The nanobody covered a surface of glutaredoxin from Gammaproteobacteria made up of a cysteine-bearing loop, the start of the helix that follows it, and neighbouring loops and helices. Its residues are numbered here sequentially along the chain, not by an antibody scheme.

Target sequence: MSNIIIYTTAYCPYCVHAKRLLDSKTIEYTEISVGSDPTKRADMMQKSQRRTVPQIFNGDTHIGDCMELYGFESDGTLDKLLA

Starting nanobody: EVQLVESGGGLVQPGGSLRLSCAASGRTDSIFVSAWYRQAPGKGRELVAGIFRRLGIDYADSVKGRFTISRDNAKNTLYLQMNSLRPEDTAVYYCVAFTRPDDDDEFYDYDHYAYWGQGTLVTVSS

The predicted pose of the binder on its target:
């Protein structure tokens, strides 16, 4: 069973764009807003080694940011990563 | 710094059309996303359409097939052609430019590096 998590901020256009891809695949995911929560921001940055949103995870596995998510879709590997 | 000036809003009947324009000036070479957001009364701001560098164009499901985003690079102008307008499209429409962050050592908050126009009101009512 997958455990898809996406870290976001309120008006981030890449976050919206990433969620639209996940929605198009009928993926259930948990959204964690980090815009006003320094603890959640630090957790995301530590786990991903990234300083931007969105960041997408399956459980403890870091999938990537919006560009990477779409890249995996384009090369046919995203469904496996989301499984 | 980027300056954005919207125009083209107004009162229109259901089924009508409007074209919004957004003239950009300043450091436009730093823009990664050019977008239209809207805010209906009592609601948050919603991304309606965006042009994403390297990822292309995205639309909210509610406007697909009715709205078209485009850009004239020679004029630094972003457009939103809105057709088959419905009462639920009533909102203040904002042109937004999102720019690349310069700060490598901190969390990048795109909302902080977004430049918003003043908004243009679109009212769809009989």
């Amino acid at each position: 069973m997958s455990n898809i998590i996406i870290y976001t901020t309120a008006y981030c256009p890449y976050c919206v764009h990433a969620k639209r891809l996940l929605d198009s695949k009928t993926i259930e995911y948990t959204e964690i807003s980090v815009g006003s929560d320094p603890t959640k921001r630090a957790d995301m940055m530590q786990k991903s080694q990234r300083r931007t949103v969105p960041q997408i995870f399956n459980g403890d596995t870091h999938i990537g940011d919006c560009m990477e998510l779409y890249g995996f879709e384009s090369d046919g590997t995203l469904d496996k990563l989301l499984a | 710094e980027v300056q954005l000036v919207e125009s083209g809003g107004g009162l229109v009947q259901p089924g009508g059309s409007l074209r919004l324009s957004c003239a950009a000036s300043g450091r436009t070479d730093s823009i990664f996303v050019s977008a239209w957001y809207r805010q209906a009364p009592g609601k948050g701001r919603e991304l309606v359409a965006g042009i994403f560098r390297r990822l292309g164009i995205d639309y909210a499901d509610s406007v697909k097939g009715r709205f078209t985003i485009s850009r004239d690079n020679a004029k630094n102008t972003l457009y939103l052609q809105m057709n088959s307008l419905r009462p639920e499209d009533t909102a203040v429409y904002y042109c937004v430019a999102f720019t690349r962050p310069d700060d490598d050592d901190e969390f990048y908050d795109y909302d902080h590096y977004a430049y918003w126009g003043q908004g243009t009101l679109v009212t769809v009512s009989s």

At the start, the nanobody's binding loops, CDR1 to CDR3, converged on target Pro13 and Tyr14. CDR2 also reached target His17, Arg20 and Met67, CDR3 extended toward target Met44 and Arg51, and the framework lay against target Tyr11. Every structure was predicted, and every effect was computed from the modelled interface rather than measured.

## Mutant 1: positions 52 and 107

Changing the nanobody's phenylalanine 52 to leucine and phenylalanine 107 to tryptophan produced tighter predicted binding. In CDR2, Leu52 kept the old ring's contacts with target Pro13, Tyr14 and His17, while the adjacent Arg53 gained a backbone hydrogen bond to target Tyr14. In CDR3, Trp107 stayed in a pocket lined by target Thr9, Val34, Arg41, Met44 and Val53, trading Met45 for Arg51 and Thr52. Neither substitution could be credited alone, and both entered the current lead.

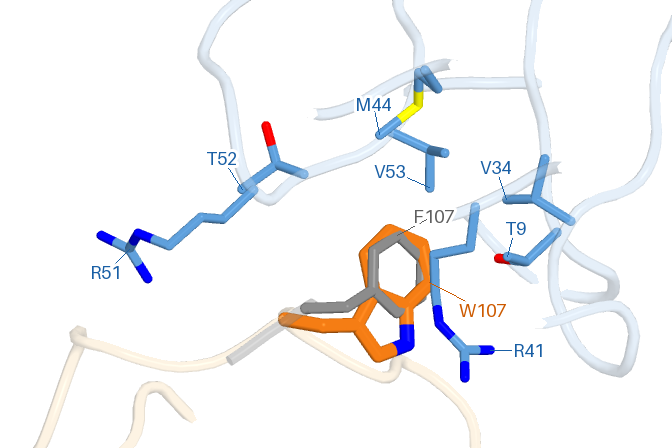
Phenylalanine 107 to tryptophan, with the old side chain gray, the new one orange, and target Thr9, Val34, Arg41, Met44, Arg51, Thr52 and Val53 blue. Here and below, any dashes link polar atoms that lie close in one sampled model; only those that persist from model to model count as bonds in the text.

## Mutant 2: positions 52 and 104

In predicted binding, the mutant with leucine 52 to methionine and aspartate 104 to glutamate was impaired. Methionine lay against target Pro13, Tyr14 and His17 just as leucine had, and either acid at CDR3 position 104 only grazed target Arg51. The contacts did not explain the loss.

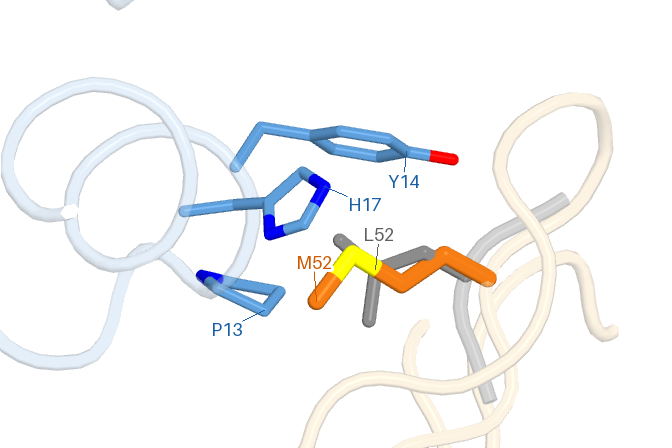
Leucine 52 to methionine beside target Pro13, Tyr14 and His17.

## Mutant 3: positions 32 and 52

This mutant combined phenylalanine 32 to tryptophan with leucine 52 to serine; computed binding was greatly diminished. Phe32 in CDR1 had rested on target Tyr14, and Leu52 on target Pro13, Tyr14 and His17. The mutant could not be placed reliably, so its contacts were unknown. A small, polar serine may have left those rings uncovered, or tryptophan may have crowded them.

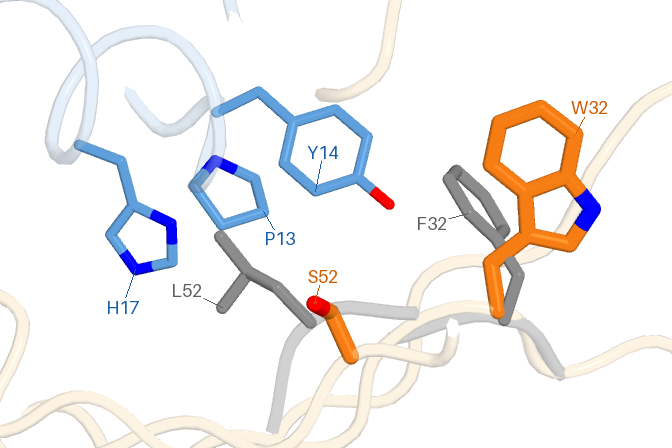
Leucine 52 to serine and phenylalanine 32 to tryptophan, with target Pro13, Tyr14 and His17.

## Mutant 4: positions 33 and 110

On this prediction, valine 33 to tyrosine with tyrosine 110 to methionine would make binding much weaker. Val33 in CDR1 and Tyr110 in CDR3 had both met target Pro13 and Tyr14, the latter also reaching target Cys12 and Val53. No trustworthy arrangement of the complex emerged. Perhaps tyrosine was too large for the valine's space, though the two effects could not be separated.

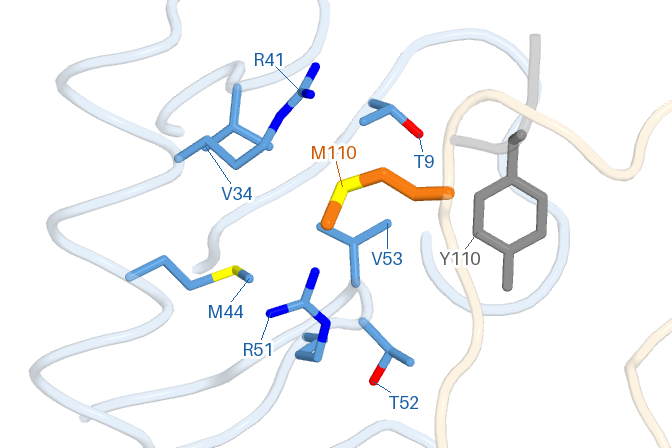
Tyrosine 110 to methionine, shown with target Thr9, Val34, Arg41, Met44, Arg51, Thr52 and Val53.

## Mutant 5: positions 52 and 107

Leucine 52 to tyrosine and tryptophan 107 to leucine together produced weaker predicted binding. Tyr52 kept leucine's contacts and added a hydrogen bond to the backbone of target Pro13. Leu107, however, had no lasting hold on the pocket, and the bond between the backbones of binder Tyr108 and target Arg51 disappeared. Leucine was plausibly too small to anchor CDR3 there, although Tyr52 may also have contributed.

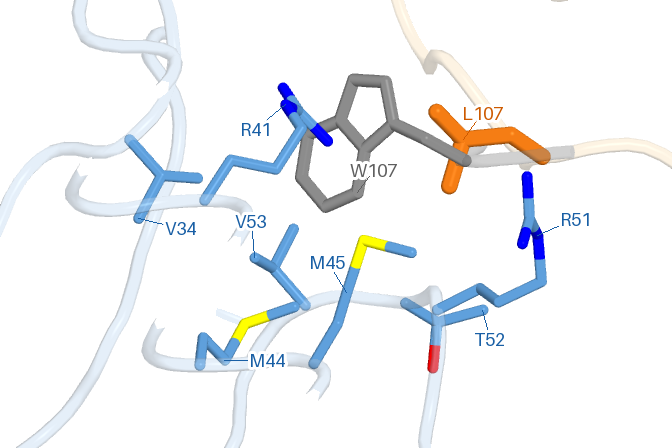
Tryptophan 107 to leucine, with target Val34, Arg41, Met44, Met45, Arg51, Thr52 and Val53.

## Mutant 6: position 98

As for modelled binding, the phenylalanine 98 to valine mutant was impaired. This CDR3 ring had leaned on target Pro13, whereas valine made no consistent contact with the target. Aromatic faces pair well with proline rings, and valine probably fell short of that partner.

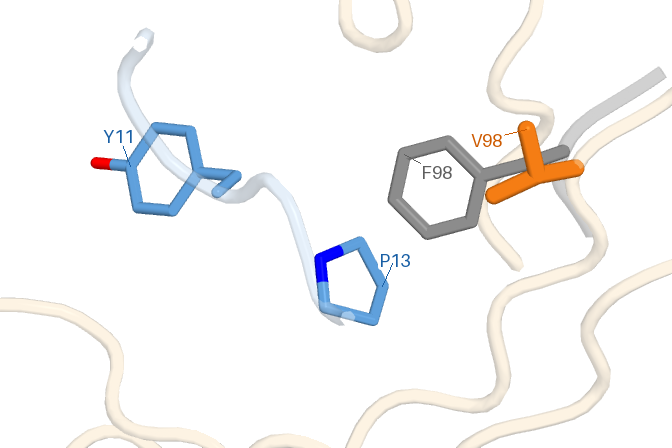
Phenylalanine 98 to valine, with target Tyr11 and Pro13.

## Mutant 7: position 52

Here leucine 52 to methionine stood alone; predicted binding was diminished. The loss in mutant 2 therefore did not require the substitution at 104. Contacts with target Pro13, Tyr14 and His17 again persisted, leaving the cause uncertain, but branched leucine may have fitted more snugly than flexible methionine.

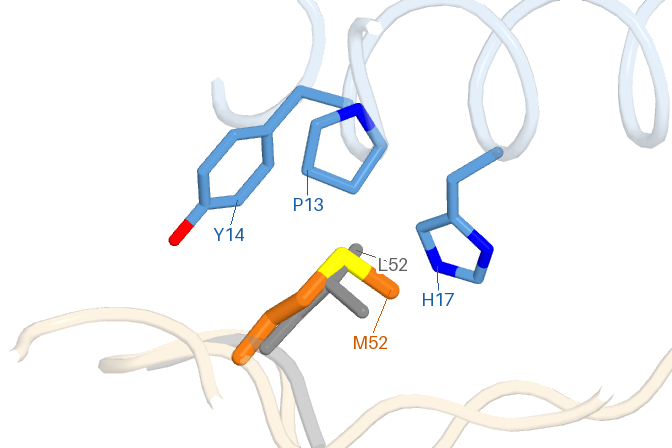
Leucine 52 to methionine against target Pro13, Tyr14 and His17.

## Mutant 8: position 108

By this calculation, tyrosine 108 to isoleucine would make binding little different. This CDR3 residue kept its main-chain hydrogen bond to the backbone of target Arg51, and isoleucine added packing on target Arg51 and Thr52. A bond between backbones needs no particular side chain, which may explain the tolerance. The substitution was not kept.

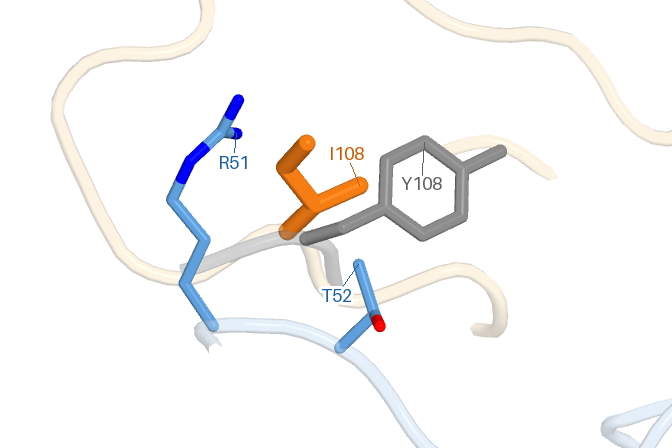
Tyrosine 108 to isoleucine beside target Arg51 and Thr52.

## Mutant 9: position 110

Tyrosine 110 to threonine left predicted binding essentially unaltered. The ring had spanned target Cys12, Pro13, Tyr14 and Val53; threonine retained Cys12 and hydrogen-bonded to target Thr9. Binder Asp111 also gained bonds to the backbone of target Ala10 and Tyr11, so polar contacts may have offset the lost packing. The current lead kept tyrosine.

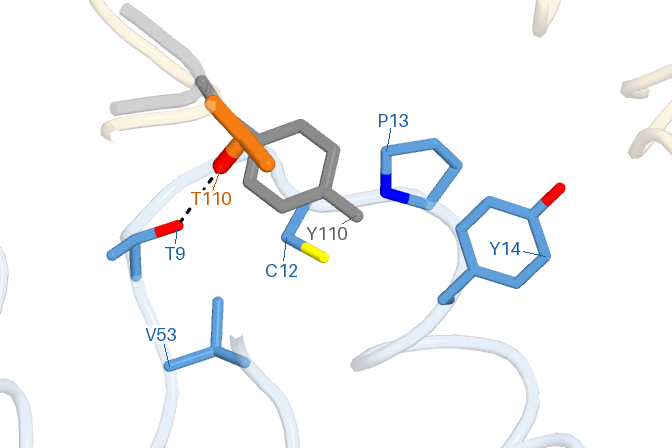
Tyrosine 110 to threonine, with target Thr9, Cys12, Pro13, Tyr14 and Val53.

## Mutant 10: position 111

In computed binding, the aspartate 111 to leucine mutant was about unchanged. The CDR3 aspartate had only brushed target Ala10 and Tyr11, while leucine settled against that tyrosine. Exchanging a charge for nonpolar contact brought no evident benefit here and was not carried forward.

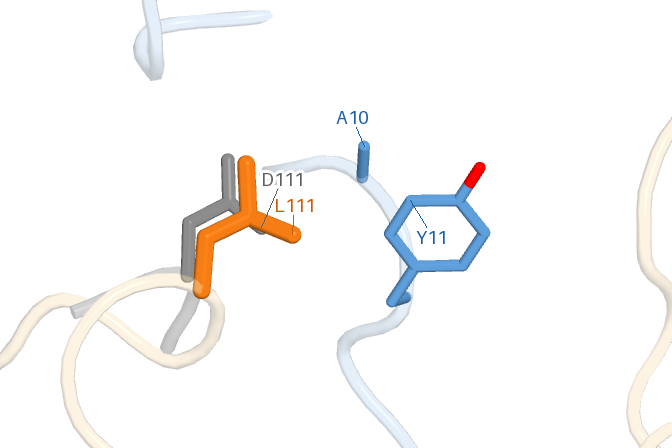
Aspartate 111 to leucine near target Ala10 and Tyr11.

## Mutant 11: positions 58 and 98

This mutant paired aspartate 58 to serine with phenylalanine 98 to serine; expected binding was sharply diminished, and the nanobody's placement became uncertain. Asp58 in CDR2 had formed a hydrogen bond with target His17 and a salt bridge with target Arg20, while Phe98 had covered target Pro13. Serine supplies neither a charge nor a broad nonpolar face, so both sites may have suffered.

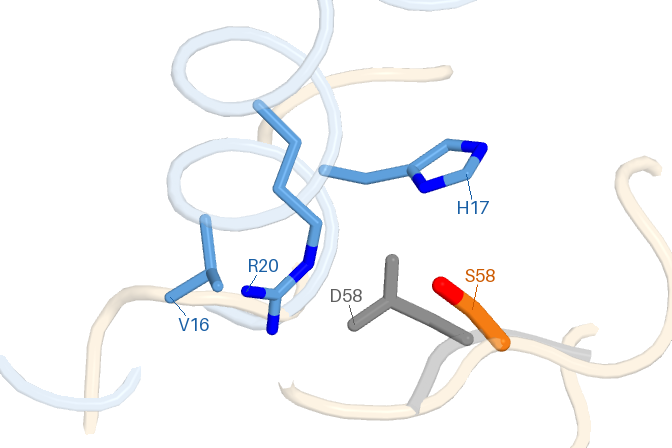
Aspartate 58 to serine, with the mutant laid onto the earlier design's pose beside target Val16, His17 and Arg20.

## Mutant 12: positions 33 and 105

As modelled, valine 33 to phenylalanine with aspartate 105 to glutamate would make binding far weaker. Phe33 still met target Pro13 and Tyr14, and Glu105 in CDR3 made a backbone hydrogen bond to target Arg51, which aspartate had scarcely reached. However, binder Phe32 lost target Tyr14, Tyr110 lost target Pro13, and Trp107 lost target Thr9. Together with mutant 4, this suggested that a ring at 33 displaced its neighbours, though neither mutant isolated that position.

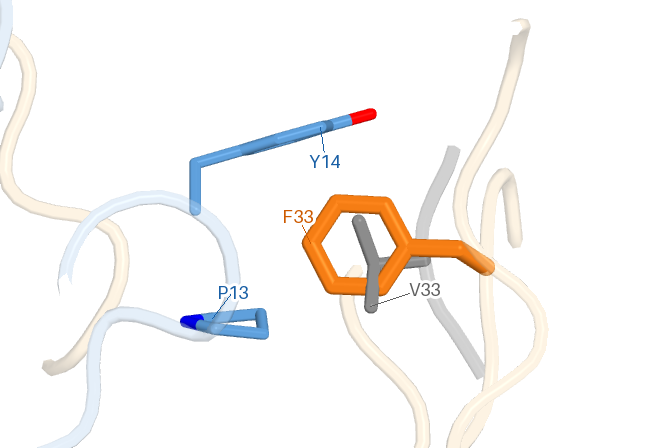
Valine 33 to phenylalanine beside target Pro13 and Tyr14.

## Mutant 13: positions 54 and 107

What arginine 54 to glycine and tryptophan 107 to phenylalanine produced was tighter predicted binding. Glycine in CDR2 gave up most of arginine's contact with target Met67. Phe107 kept tryptophan's pocket contacts and added target Met45, while binder Tyr108 and the backbone of Asp103 gained hydrogen bonds to target Arg51. The smaller ring may have seated CDR3 better, or glycine may have relaxed CDR2. Both substitutions joined Leu52 in the current lead.

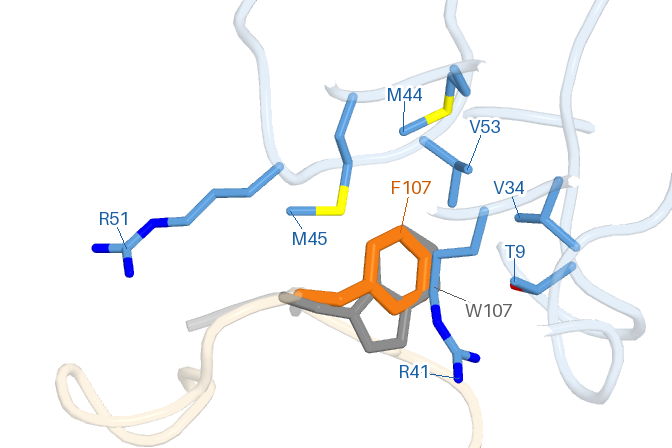
Tryptophan 107 to phenylalanine among target Thr9, Val34, Arg41, Met44, Met45, Arg51 and Val53.

## Mutant 14: position 106

For predicted binding, the glutamate 106 to arginine mutant was severely impaired. The CDR3 glutamate had only skimmed target Met45 and Arg51, and arginine hardly met target Thr52. Nearby, though, binder Asp103 lost its bond to target Arg51, and Phe107 lost target Thr9. Reversing a charge near a target arginine could have unsettled the loop, since electrostatic forces act without close contact.

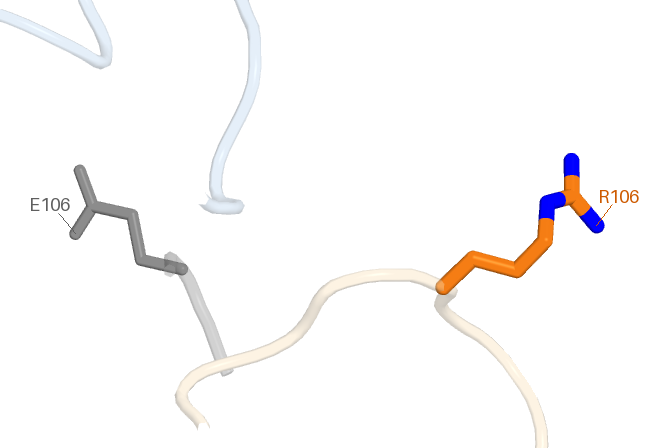
Glutamate 106 to arginine, with the old binder laid onto the new pose and no target residue close enough to draw.

## Mutant 15: positions 98 and 107

This mutant carried phenylalanine 98 to tyrosine and phenylalanine 107 to arginine; modelled binding was greatly diminished. Tyr98 remained on target Pro13 and hydrogen-bonded to the backbone of target Tyr11. Arg107 abandoned the pocket, and binder Asp103, Asp105 and Tyr108 all lost backbone bonds to target Arg51. A largely nonpolar pocket bordered by arginines would be a poor home for a positive charge, making Arg107 the likelier, though unproven, cause.

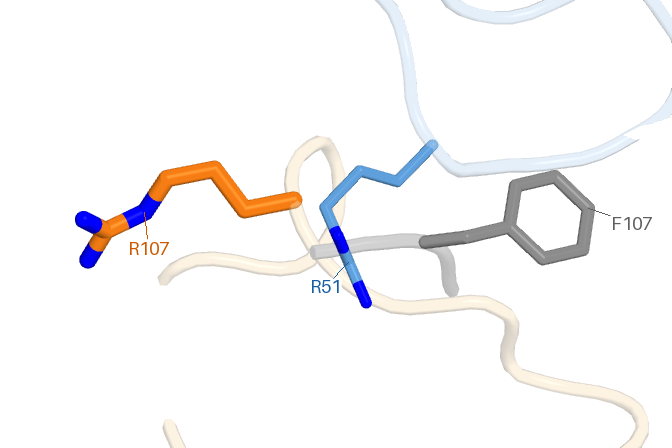
Phenylalanine 107 to arginine near target Arg51, with the old binder laid onto the new pose.

## Mutant 16: positions 58 and 98

On this prediction, aspartate 58 to asparagine with phenylalanine 98 to tyrosine would make binding much weaker. Asp58 had engaged target His17 and Arg20, and Phe98 target Tyr11 and Pro13, but the new complex was too uncertain to read. Asparagine resembles aspartate yet cannot form a salt bridge, which may have mattered. Tyr98, shared with mutant 15, could not be excluded either.

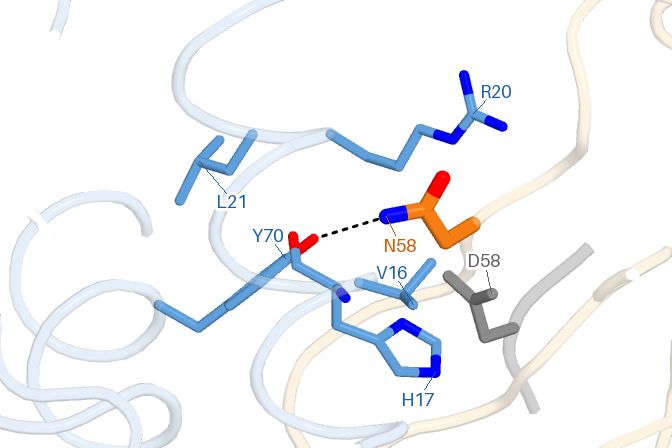
Aspartate 58 to asparagine, with target Val16, His17, Arg20, Leu21 and Tyr70.

## Mutant 17: position 58

Aspartate 58 to isoleucine produced weaker computed binding. Isoleucine still touched target His17 but lost the hydrogen bond to it and the salt bridge to target Arg20. Elsewhere in CDR2, Leu52 slipped from target His17, and Leu55 from target Cys66 and Tyr70. This single substitution supported the idea that aspartate's polar contacts helped position the whole loop.

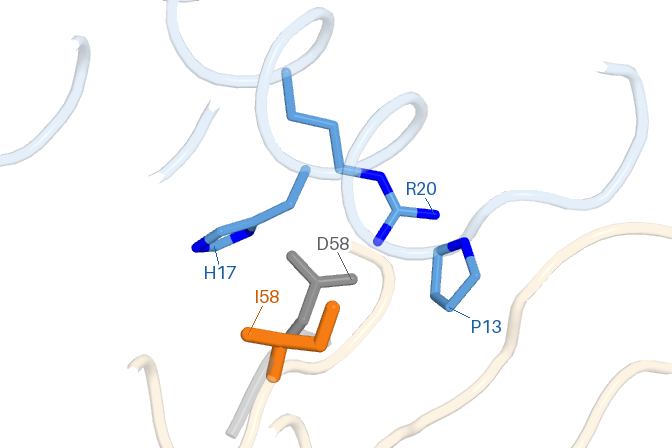
Aspartate 58 to isoleucine, with target Pro13, His17 and Arg20.

## Mutant 18: position 55

In expected binding, the leucine 55 to isoleucine mutant was roughly unchanged. This CDR2 side chain stayed against target Tyr14, His17 and Met67 but no longer reached Cys66 or Tyr70, suggesting that those outer contacts counted for little. Leucine remained in the current lead.

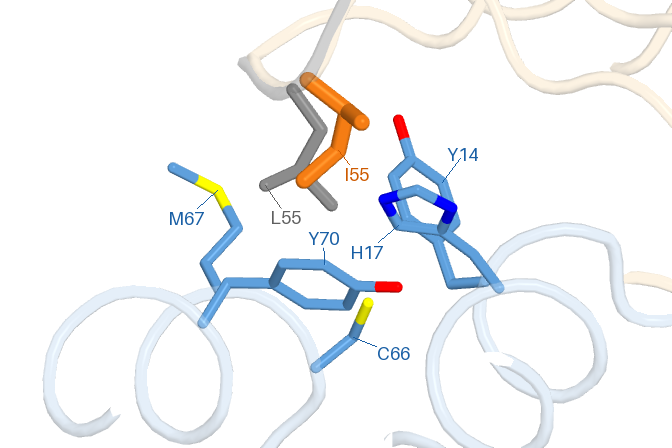
Leucine 55 to isoleucine, with target Tyr14, His17, Cys66, Met67 and Tyr70.

## Mutant 19: position 32

The substitution was phenylalanine 32 to isoleucine; predicted binding was enhanced. The CDR1 ring had pressed on target Tyr14, which isoleucine touched only lightly, so the contacts did not account for the gain. Less crowding around that tyrosine was one possibility. Ile32 entered the current lead.

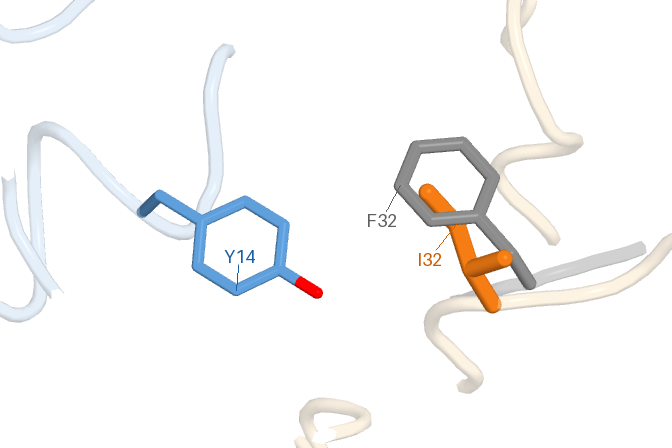
Phenylalanine 32 to isoleucine beside target Tyr14.

## The resulting nanobody

Mutant 19 ranked best overall, with far stronger predicted binding than the start and a confidently modelled interface. It carried phenylalanine 32 to isoleucine, phenylalanine 52 to leucine and arginine 54 to glycine, while position 107 had returned to phenylalanine.

Final sequence: EVQLVESGGGLVQPGGSLRLSCAASGRTDSIIVSAWYRQAPGKGRELVAGILRGLGIDYADSVKGRFTISRDNAKNTLYLQMNSLRPEDTAVYYCVAFTRPDDDDEFYDYDHYAYWGQGTLVTVSS

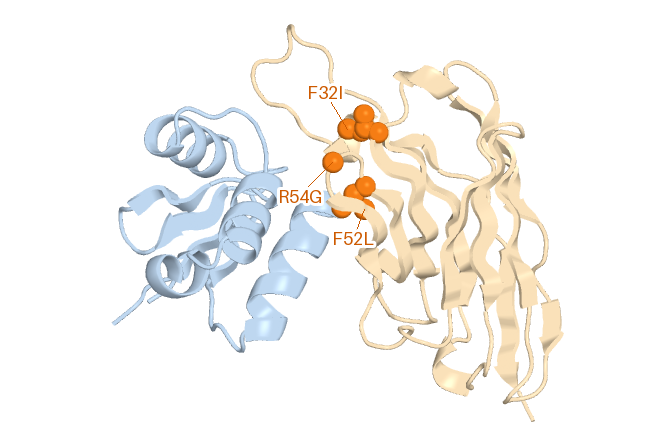
The whole final complex, with the target pale blue, the binder pale orange, and side chains differing from the start as orange spheres.

## What the predictions favored

The predictions favored an aromatic anchor at binder position 107, phenylalanine in the best design, filling the pocket around target Val34, Met44 and Val53 while the surrounding CDR3 backbone bonded to target Arg51. They also favored aspartate at 58, facing target His17 and Arg20, and glutamate over arginine at 106.

Around target Pro13 and Tyr14, the preferred binder surface was nonpolar and mostly aliphatic: Ile32, Val33, Leu52 and leucine or isoleucine at 55, completed by the ring of Phe98. Binder positions 108, 110 and 111 each tolerated a quite different side chain, and Gly54 was never tested alone.

On the evidence of single substitutions, the binder should avoid methionine at 52, a short side chain at 98, a nonpolar one at 58 and a positive charge at 106. Paired substitutions argued, less conclusively, against aromatic rings at 33, serine at 52, serine or asparagine at 58, tyrosine at 98, and leucine or arginine at 107.